Nanobody substitutions against a phage tail assembly chaperone

The target was the phage tail assembly chaperone protein (E, or 41 or 14) from Aureimonas phyllosphaerae.

Target sequence: MRIDFTRTLQSINGVPLALEVNEDGTVKTPATLGSVATTAVMAPRVVNGETQAASGPEALRALSLSLRIYEATEPLEITAEDVVYLKERIAEHWTLPIVVGRAWQMLEGA

Starting nanobody, numbered sequentially along the chain: EVQLVESGGGLVQAGGSLRLSCAASGFTFSNANFYWYRQAPGKEREWVAAIKSDGSTKYADSVKGRFTISRDNSKNTVYLQMNSLKPEDTAVYYCNVVYRLSQIIFPGYWGQGTQVTVSS

In silico complex, binder last:
């Protein structure tokens, strides 16, 4: 699947979401699919309220995928298995339905 | 629905004063940062002043010492006291709100604006 990780996440009414704003309230760091995805896979996993240590293979997978996403300026080809992985990690890390729902839509080709 | 309604604009002579109000609804007022912007005809919208949820303030250099931004959390209202007005202050003044939920920031909610005209 080819996925554009540079797409911005938007609120229900189309206002672009941000991770960071300047002192004048303008966007400094937009919330993109790439930033949301890489933040999620690089975060520690929490299962039943307990932080889990990453295995070597999982840490390598998360890092390798994050570097590819970070460097992408065009739609990136990713496997169906990686799409499922990203969706899972995004849903685990982010608490807001607007963030998870928008990211899942984009990962499903919407 | 987020709503911002500016009022208090009008025609005033240079050296005069006006107080603008921004009435807000549709979100938790105390969690939000507020901004005044202005736009003169044919120019880009420019930042004027900011007030954060903690009450701290910042001003553009062109208005420092003349304008004061304030908030009243009990009335869900932000104010801009404008003193020593100059013809260069003529613009439509806009209230803007930015609020945070969790790790996500929701920028870009604007009022309809109020006209300020300063005659020489």
């Amino acid at each position: 699947m080819r996925i554009d990780f540079t797409r911005t996440l938007q609120s229900i009414n189309g206002v672009p979401l941000a991770l960071e704003v300047n002192e004048d309230g303008t966007v400094k760091t937009p919330a993109t699919l790439g930033s949301v995805a890489t933040t999620a896979v690089m975060a520690p996993r929490v299962v039943n309220g307990e932080t889990q240590a990453a295995s070597g293979p999982e840490a390598l997978r998360a890092l390798s995928l994050s570097l590819r996403i970070y460097e992408a300026t065009e739609p990136l080809e990713i496997t169906a298995e990686d799409v499922v992985y990203l969706k899972e990690r995004i849903a685990e890390h982010w608490t807001l339905p607007i963030v998870v729902g928008r990211a899942w839509q984009m990962l499903e080709g919407a | 629905e987020v709503q911002l309604v500016e009022s208090g604009g009008g025609l005033v002579q240079a050296g005069g004063s006006l107080r603008l109000s921004c009435a807000a609804s549709g979100f938790t007022f105390s969690n939000a940062n507020f901004y005044w912007y202005r736009q003169a005809p044919g120019k880009e919208r420019e930042w004027v002043a900011a007030i954060k949820s903690d009450g701290s303030t910042k001003y553009a250099d062109s208005v420092k010492g003349r304008f004061t931004i304030s908030r009243d959390n009990s009335k869900n209202t932000v104010y801009l006291q404008m003193n020593s007005l100059k013809p260069e202050d003529t613009a439509v003044y806009y209230c803007n709100v930015v609020y945070r939920l969790s790790q996500i920031i929701f920028p870009g909610y604007w009022g309809q604006g109020t006209q300020v005209t300063v005659s020489s």

All structures and binding effects below were computed and would need experiments to confirm them.

Candidate 1. For valine 98 to threonine and isoleucine 104 to proline in the binder, the predicted binding verdict was strongly unfavorable. In the starting design, the first incumbent, Val98 had rested on target Val21 and Gly25, and Ile104 on target Leu17, Trp94, Leu96 and Val99. The variant could not be placed reliably. Both substitutions may have disturbed nonpolar packing, and proline may also have bent CDR3.

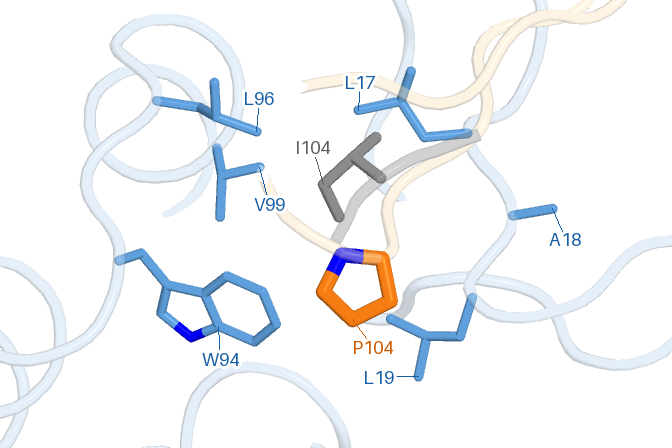
Binder isoleucine 104 to proline, with the old side chain gray, the new one orange, and target residues including Leu17, Trp94 and Leu96 blue. These views use one predicted model apiece and draw its polar contacts as dashes; the text counts only contacts that most of the models share.

Candidate 2. Introducing tyrosine 35 to leucine and tyrosine 109 to threonine gave a decline in predicted binding. Binder Tyr35, in CDR1, had covered target Asp24 and Gly25, while Tyr109 had met target Val15. No dependable complex emerged, but the smaller side chains perhaps failed to reach these loops.

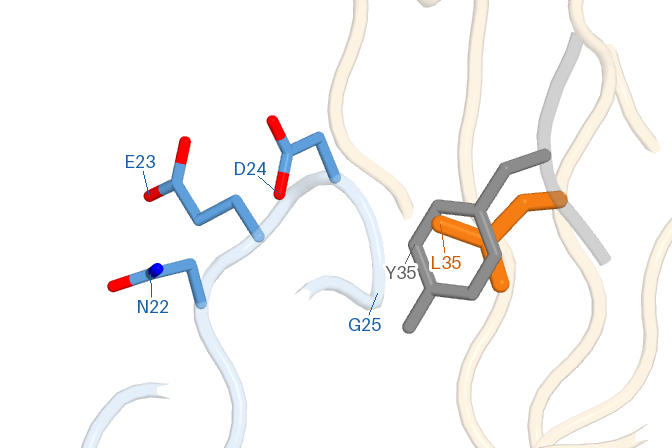
Binder tyrosine 35 to leucine, beside target Asn22 through Gly25.

Candidate 3. The variant with tyrosine 35 to leucine, phenylalanine 106 to proline, proline 107 to methionine and glycine 108 to serine was predicted to bind much less strongly. Binder Phe106 had lain against target Ser11 and Leu17, and Pro107 against target Ala18 and Val27. The new contacts were unresolved. Moving the proline and removing a glycine plausibly reshaped CDR3.

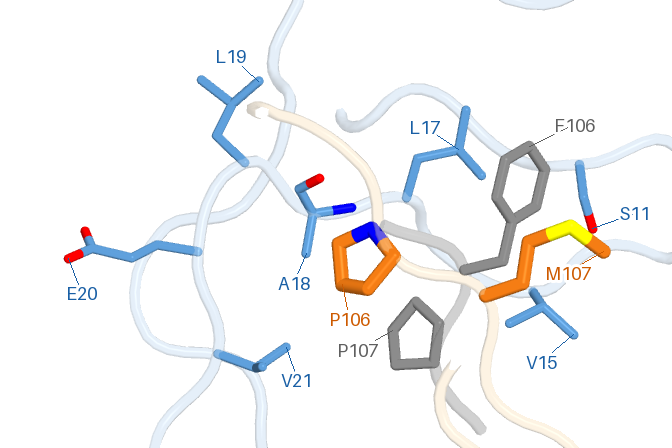
Binder proline 107 to methionine and phenylalanine 106 to proline, overlaid on the incumbent's pose near target Ser11, Leu17 and Ala18.

Candidate 4. With lysine 58 to glutamate, glutamine 103 to proline, phenylalanine 106 to glycine and proline 107 to alanine, modelled affinity fell sharply. Binder Lys58 had formed a salt bridge with target Glu23, and Gln103 had touched target Trp94. Charge repulsion, the missing ring at 106 or an altered backbone could each have contributed, and no clear binding mode remained.

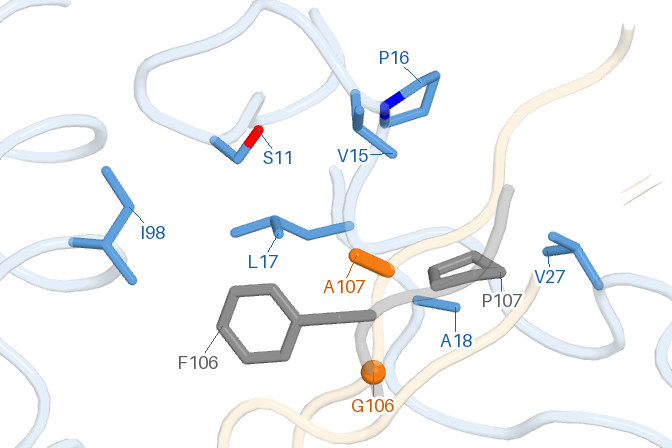
Binder proline 107 to alanine and phenylalanine 106 to glycine, with target Leu17, Ala18 and Val27.

Candidate 5. Once tyrosine 35 to glutamate, valine 98 to leucine, phenylalanine 106 to tyrosine and proline 107 to lysine were in the sequence, computed affinity was far lower. The binder's placement became uncertain. Possible costs included an acid where Tyr35 had met target Asp24, and a positive charge where Pro107 had met nonpolar target residues.

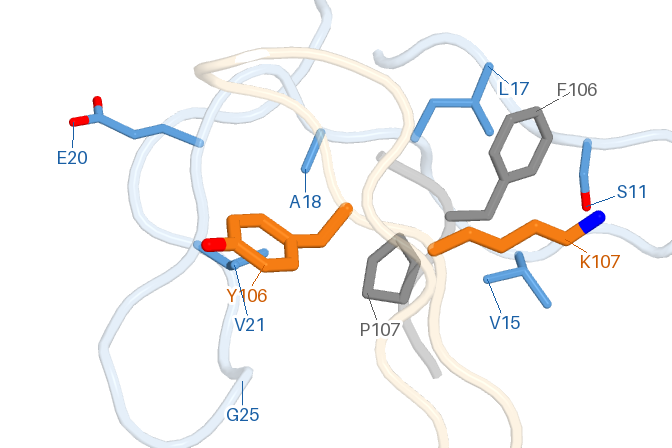
Binder proline 107 to lysine and phenylalanine 106 to tyrosine, superposed on the incumbent's pose near target Ser11, Leu17 and Ala18.

Candidate 6. Tyrosine 35 to valine, leucine 101 to methionine and proline 107 to aspartate in the binder were expected to lower affinity greatly. Binder Leu101 had leaned on target Leu96, and methionine kept its nonpolar character. The lost ring at 35 and new charge at 107 seemed harsher changes, though there was no trustworthy complex to check.

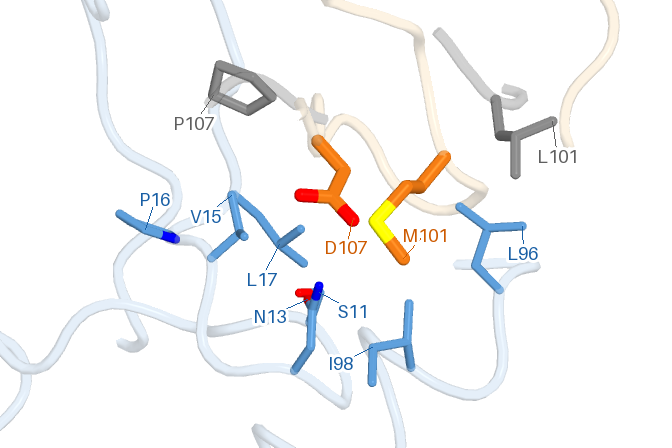
Binder proline 107 to aspartate and leucine 101 to methionine, overlaid on the incumbent's pose with target Val15, Leu17 and Leu96.

Candidate 7. For tyrosine 35 to aspartate, valine 98 to isoleucine, serine 102 to aspartate and phenylalanine 106 to leucine, the computed verdict was strongly unfavorable. Binder Ser102 had hydrogen-bonded to target Thr95 and touched target Leu96. The variant found no well-defined position, and its aspartates may have been poor neighbors for acidic Asp24 and nonpolar Leu96 on the target.

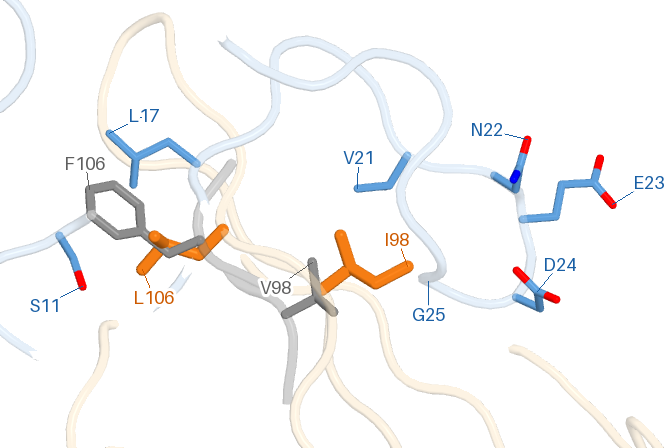
Binder phenylalanine 106 to leucine and valine 98 to isoleucine, with target Leu17, Val21 and Gly25.

Candidate 8. Introducing isoleucine 105 to leucine, phenylalanine 106 to tryptophan and proline 107 to phenylalanine brought a steep decline in predicted binding. Binder Ile105 had shared a backbone hydrogen bond with target Ala18 and lain along that strand, against Glu20 and Val21. The new arrangement was unresolved, but the larger rings might have crowded this pairing.

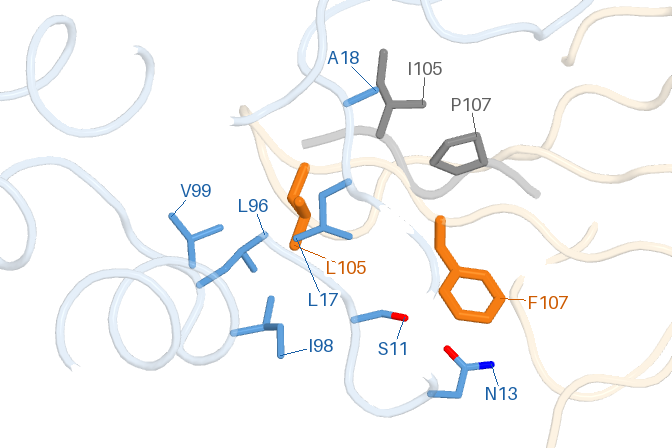
Binder isoleucine 105 to leucine and proline 107 to phenylalanine, superposed on the incumbent's pose near target Leu17, Ala18 and Leu96.

Candidate 9. The variant with isoleucine 104 to leucine and glycine 108 to isoleucine was predicted to bind less strongly. Binder Ile104 had occupied the hydrophobic patch around target Leu17 and Trp94, whereas Gly108 had lacked a steady partner. Without a reliable complex, altered branching at 104 and reduced backbone freedom at 108 both remained possible causes.

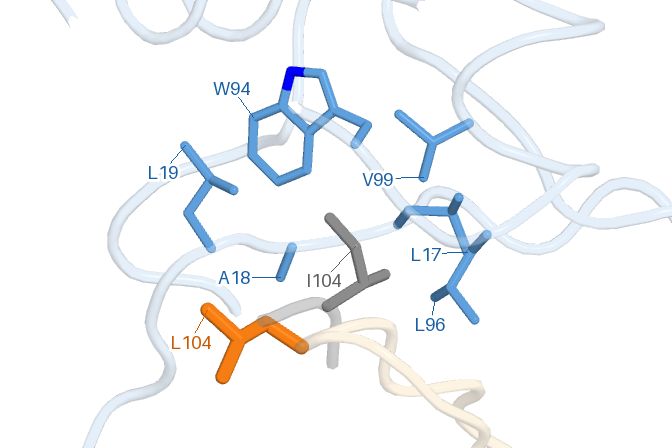
Binder isoleucine 104 to leucine, overlaid on the incumbent's pose among target Leu17, Trp94 and Val99.

Candidate 10. With leucine 101 to phenylalanine, isoleucine 104 to leucine and isoleucine 105 to valine, modelled affinity fell. The original residues had spanned target Leu96, Trp94 and the Ala18 strand, and their replacements could not be located with confidence. All were hydrophobic, suggesting that shape mattered as well as nonpolar character.

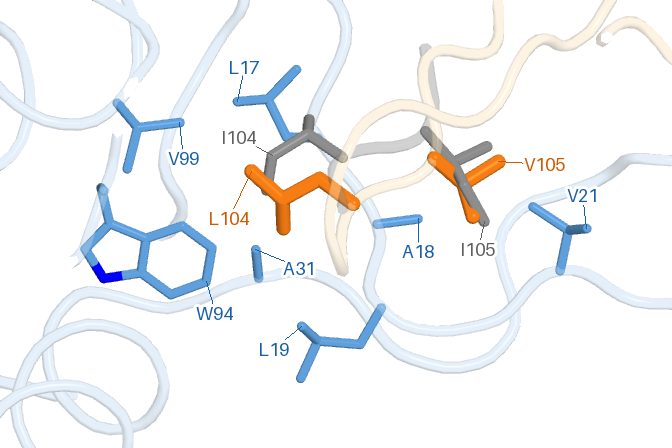
Binder isoleucine 104 to leucine and isoleucine 105 to valine, with target Ala18, Val21 and Trp94.

Candidate 11. Once lysine 58 to valine and isoleucine 104 to phenylalanine were in place, predicted affinity was far higher. Binder Phe104 kept isoleucine's partners and also reached target Leu19, Ala31 and Val36, while Val58 gave up the salt bridge and only grazed target Glu23. Binder Phe106 gained target Leu96 and Ile98, Tyr109 gained target Asn13, and Pro107 lost target Ala18. Broader hydrophobic burial was a plausible explanation, although neither substitution was tested alone. Both were carried forward in the new incumbent.

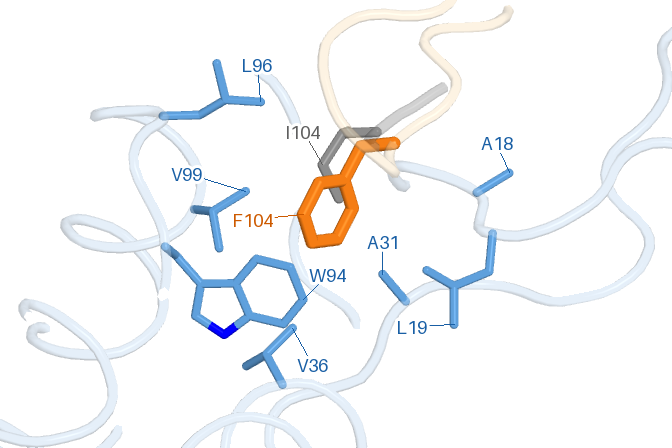
Binder isoleucine 104 to phenylalanine, among target Leu19, Ala31, Val36 and Trp94.

Candidate 12. Phenylalanine 106 to tyrosine and tyrosine 109 to tryptophan in the binder were expected to lower affinity greatly. In the incumbent, Phe106 had nestled against target Leu17, Leu96 and Ile98, and Tyr109 had hydrogen-bonded to target Asn13. No convincing complex formed. The pair may have put a hydroxyl into nonpolar surroundings while removing one from a useful site.

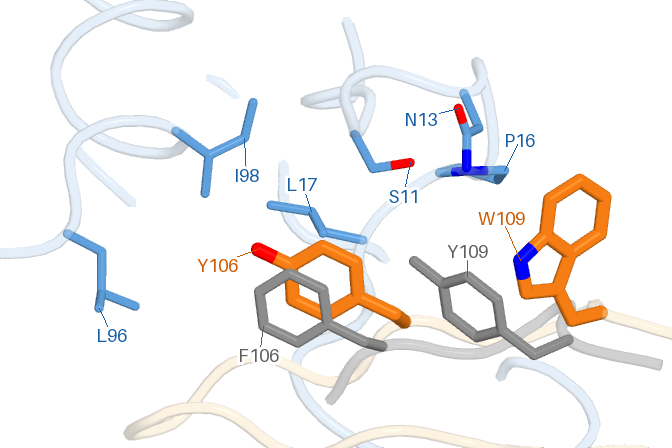
Binder phenylalanine 106 to tyrosine and tyrosine 109 to tryptophan, with target Asn13, Leu17 and Ile98.

Candidate 13. For tyrosine 35 to histidine and leucine 101 to valine, the predicted verdict was strongly unfavorable. Binder His35 still covered target Asp24 and Gly25 and added a hydrogen bond to the Asp24 backbone. Val101 still met target Leu96, though binder Pro107 lost target Val27. These modest contact changes did not explain so large a drop.

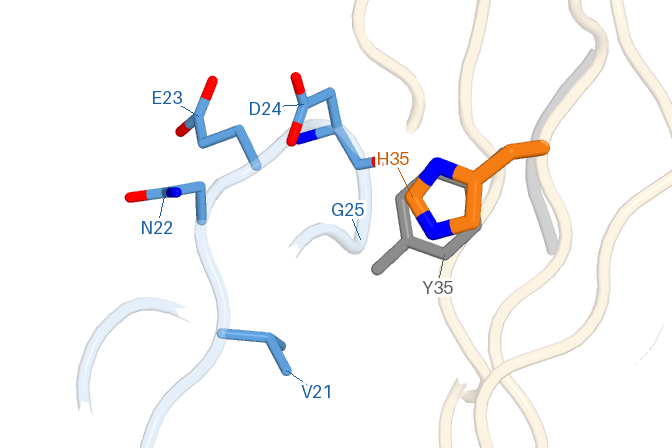
Binder tyrosine 35 to histidine, beside target Val21 through Gly25.

Candidate 14. Introducing leucine 101 to proline, serine 102 to isoleucine, phenylalanine 104 to methionine and glycine 108 to tyrosine gave a large decline in computed binding. Binder Leu101 and Ser102 had both touched target Leu96, Phe104 had filled the hydrophobic patch, and Gly108 had skimmed target Asn13 and Val15. The variant's position was indeterminate, perhaps through loop distortion or loss of the ring at 104.

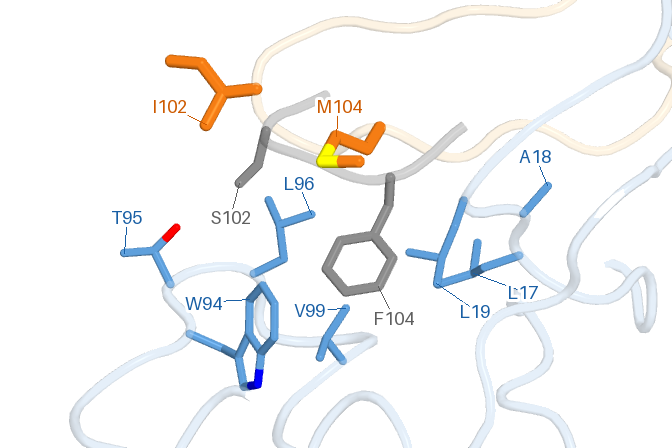
Binder phenylalanine 104 to methionine and serine 102 to isoleucine, superposed on the incumbent's pose near target Trp94, Thr95 and Leu96.

Candidate 15. The variant with arginine 100 to serine, glutamine 103 to lysine, phenylalanine 104 to isoleucine and proline 107 to glycine was predicted to bind more strongly. Binder position 100 had no steady partner before or after. Lys103 lost glutamine's contact with target Trp94, Ile104 returned to its smaller footprint, and Gly107 merely brushed target Asn13 and Val15, where proline had pressed on target Val15 and Val27. Binder Val98 and Tyr109 also lost packing against target Gly25 and Asn13, respectively. The contacts did not account for the gain. All four substitutions passed into the new incumbent.

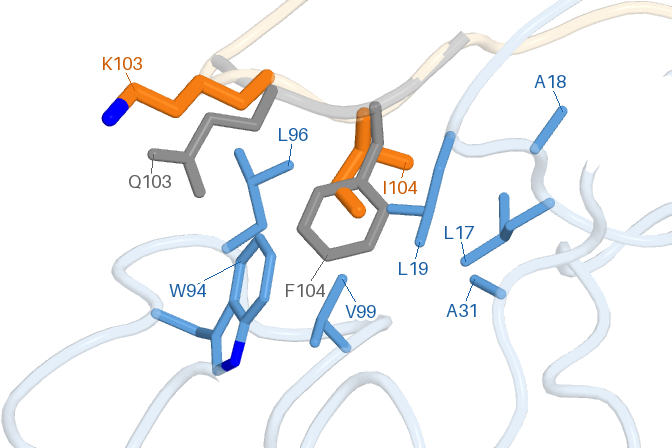
Binder phenylalanine 104 to isoleucine and glutamine 103 to lysine, with target Ala18, Leu19 and Trp94.

Candidate 16. With valine 58 to leucine, isoleucine 104 to glycine and glycine 108 to phenylalanine, modelled affinity fell sharply. Binder Leu58, like valine, hardly reached target Glu23. Gly104 vacated the hydrophobic patch, Phe108 settled on target Pro16, Val21 and Val27, and the binder shifted. Its Leu101 moved from target Leu96 to Leu17 and its Val98 gained packing, but Ile105 lost its backbone hydrogen bond and packing with target Ala18. The new contacts apparently could not replace the old anchors.

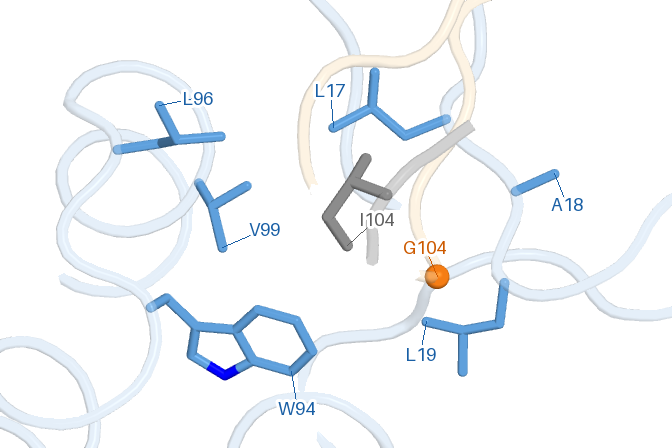
Binder isoleucine 104 to glycine, with target Leu17, Ala18, Trp94 and Leu96.

Candidate 17. Once leucine 101 to glutamate, serine 102 to methionine and isoleucine 105 to phenylalanine were in the sequence, predicted affinity was higher. Binder Glu101 and Met102 both stayed on target Leu96, and Met102 traded serine's hydrogen bond to target Thr95 for packing on target Trp94. Phe105 kept the backbone bond to target Ala18 and added target Leu19. Binder Val98 regained target Gly25, while Ile104 lost target Leu96 and Val99. Wider coverage of the strand and tryptophan may have helped, though no substitution was isolated. This variant became the incumbent.

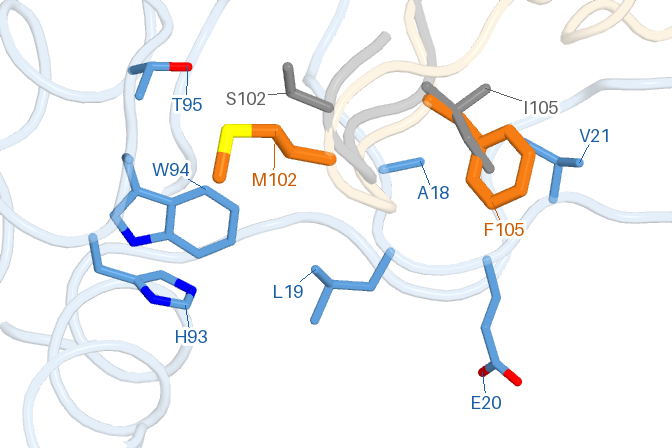
Binder isoleucine 105 to phenylalanine and serine 102 to methionine, with target Ala18, Leu19, Trp94 and Thr95.

Candidate 18. Tyrosine 35 to histidine, phenylalanine 105 to leucine and phenylalanine 106 to methionine in the binder were expected to lower affinity greatly. The original rings had covered the target's Asp24 loop, its Ala18 strand, and its Leu17 and Ile98, respectively. No secure placement was found, possibly because the replacements offered less flat packing surface.

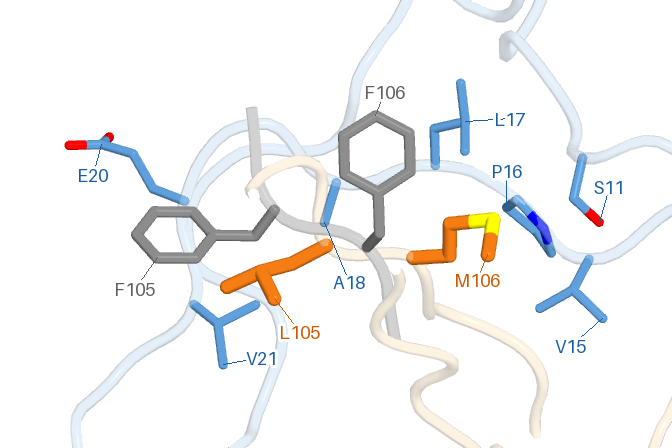
Binder phenylalanine 105 to leucine and phenylalanine 106 to methionine, with target Leu17, Ala18 and Val21.

Candidate 17 was the best design overall, with a confidently modelled interface and far better predicted binding than the start. It carried Val58, Ser100, Glu101, Met102, Lys103, Phe105 and Gly107, with position 104 back at isoleucine.

Final sequence: EVQLVESGGGLVQAGGSLRLSCAASGFTFSNANFYWYRQAPGKEREWVAAIKSDGSTVYADSVKGRFTISRDNSKNTVYLQMNSLKPEDTAVYYCNVVYSEMKIFFGGYWGQGTQVTVSS

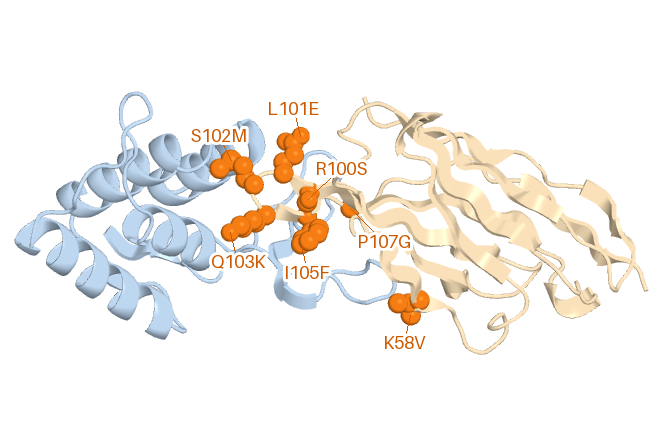
The whole final complex, with the target pale blue, the binder pale orange, and side chains that differ from the start as orange spheres.

The predictions favored a binder whose CDR3 paired with the target's Ala18 strand and laid hydrophobic side chains around it. Binder position 105 supplied the backbone hydrogen bond, with phenylalanine or isoleucine along the strand. Position 104 suited isoleucine or phenylalanine against target Leu17 and Trp94, Phe106 covered target Leu17 and Ile98, and Met102 met target Trp94 and Leu96. Binder Gly107 added a backbone hydrogen bond to target Asn13. Outside CDR3, aromatic Tyr35, Tyr37 and Trp47 held the target's Asp24 loop, while the salt bridge to target Glu23 was dispensable.

The predictions disfavored every candidate that replaced binder Tyr35, Phe106, Gly108 or Tyr109, put a new proline into CDR3, or placed leucine, methionine or glycine at 104. These substitutions always came with others, so they marked changes to treat with caution, and their individual costs remained unknown.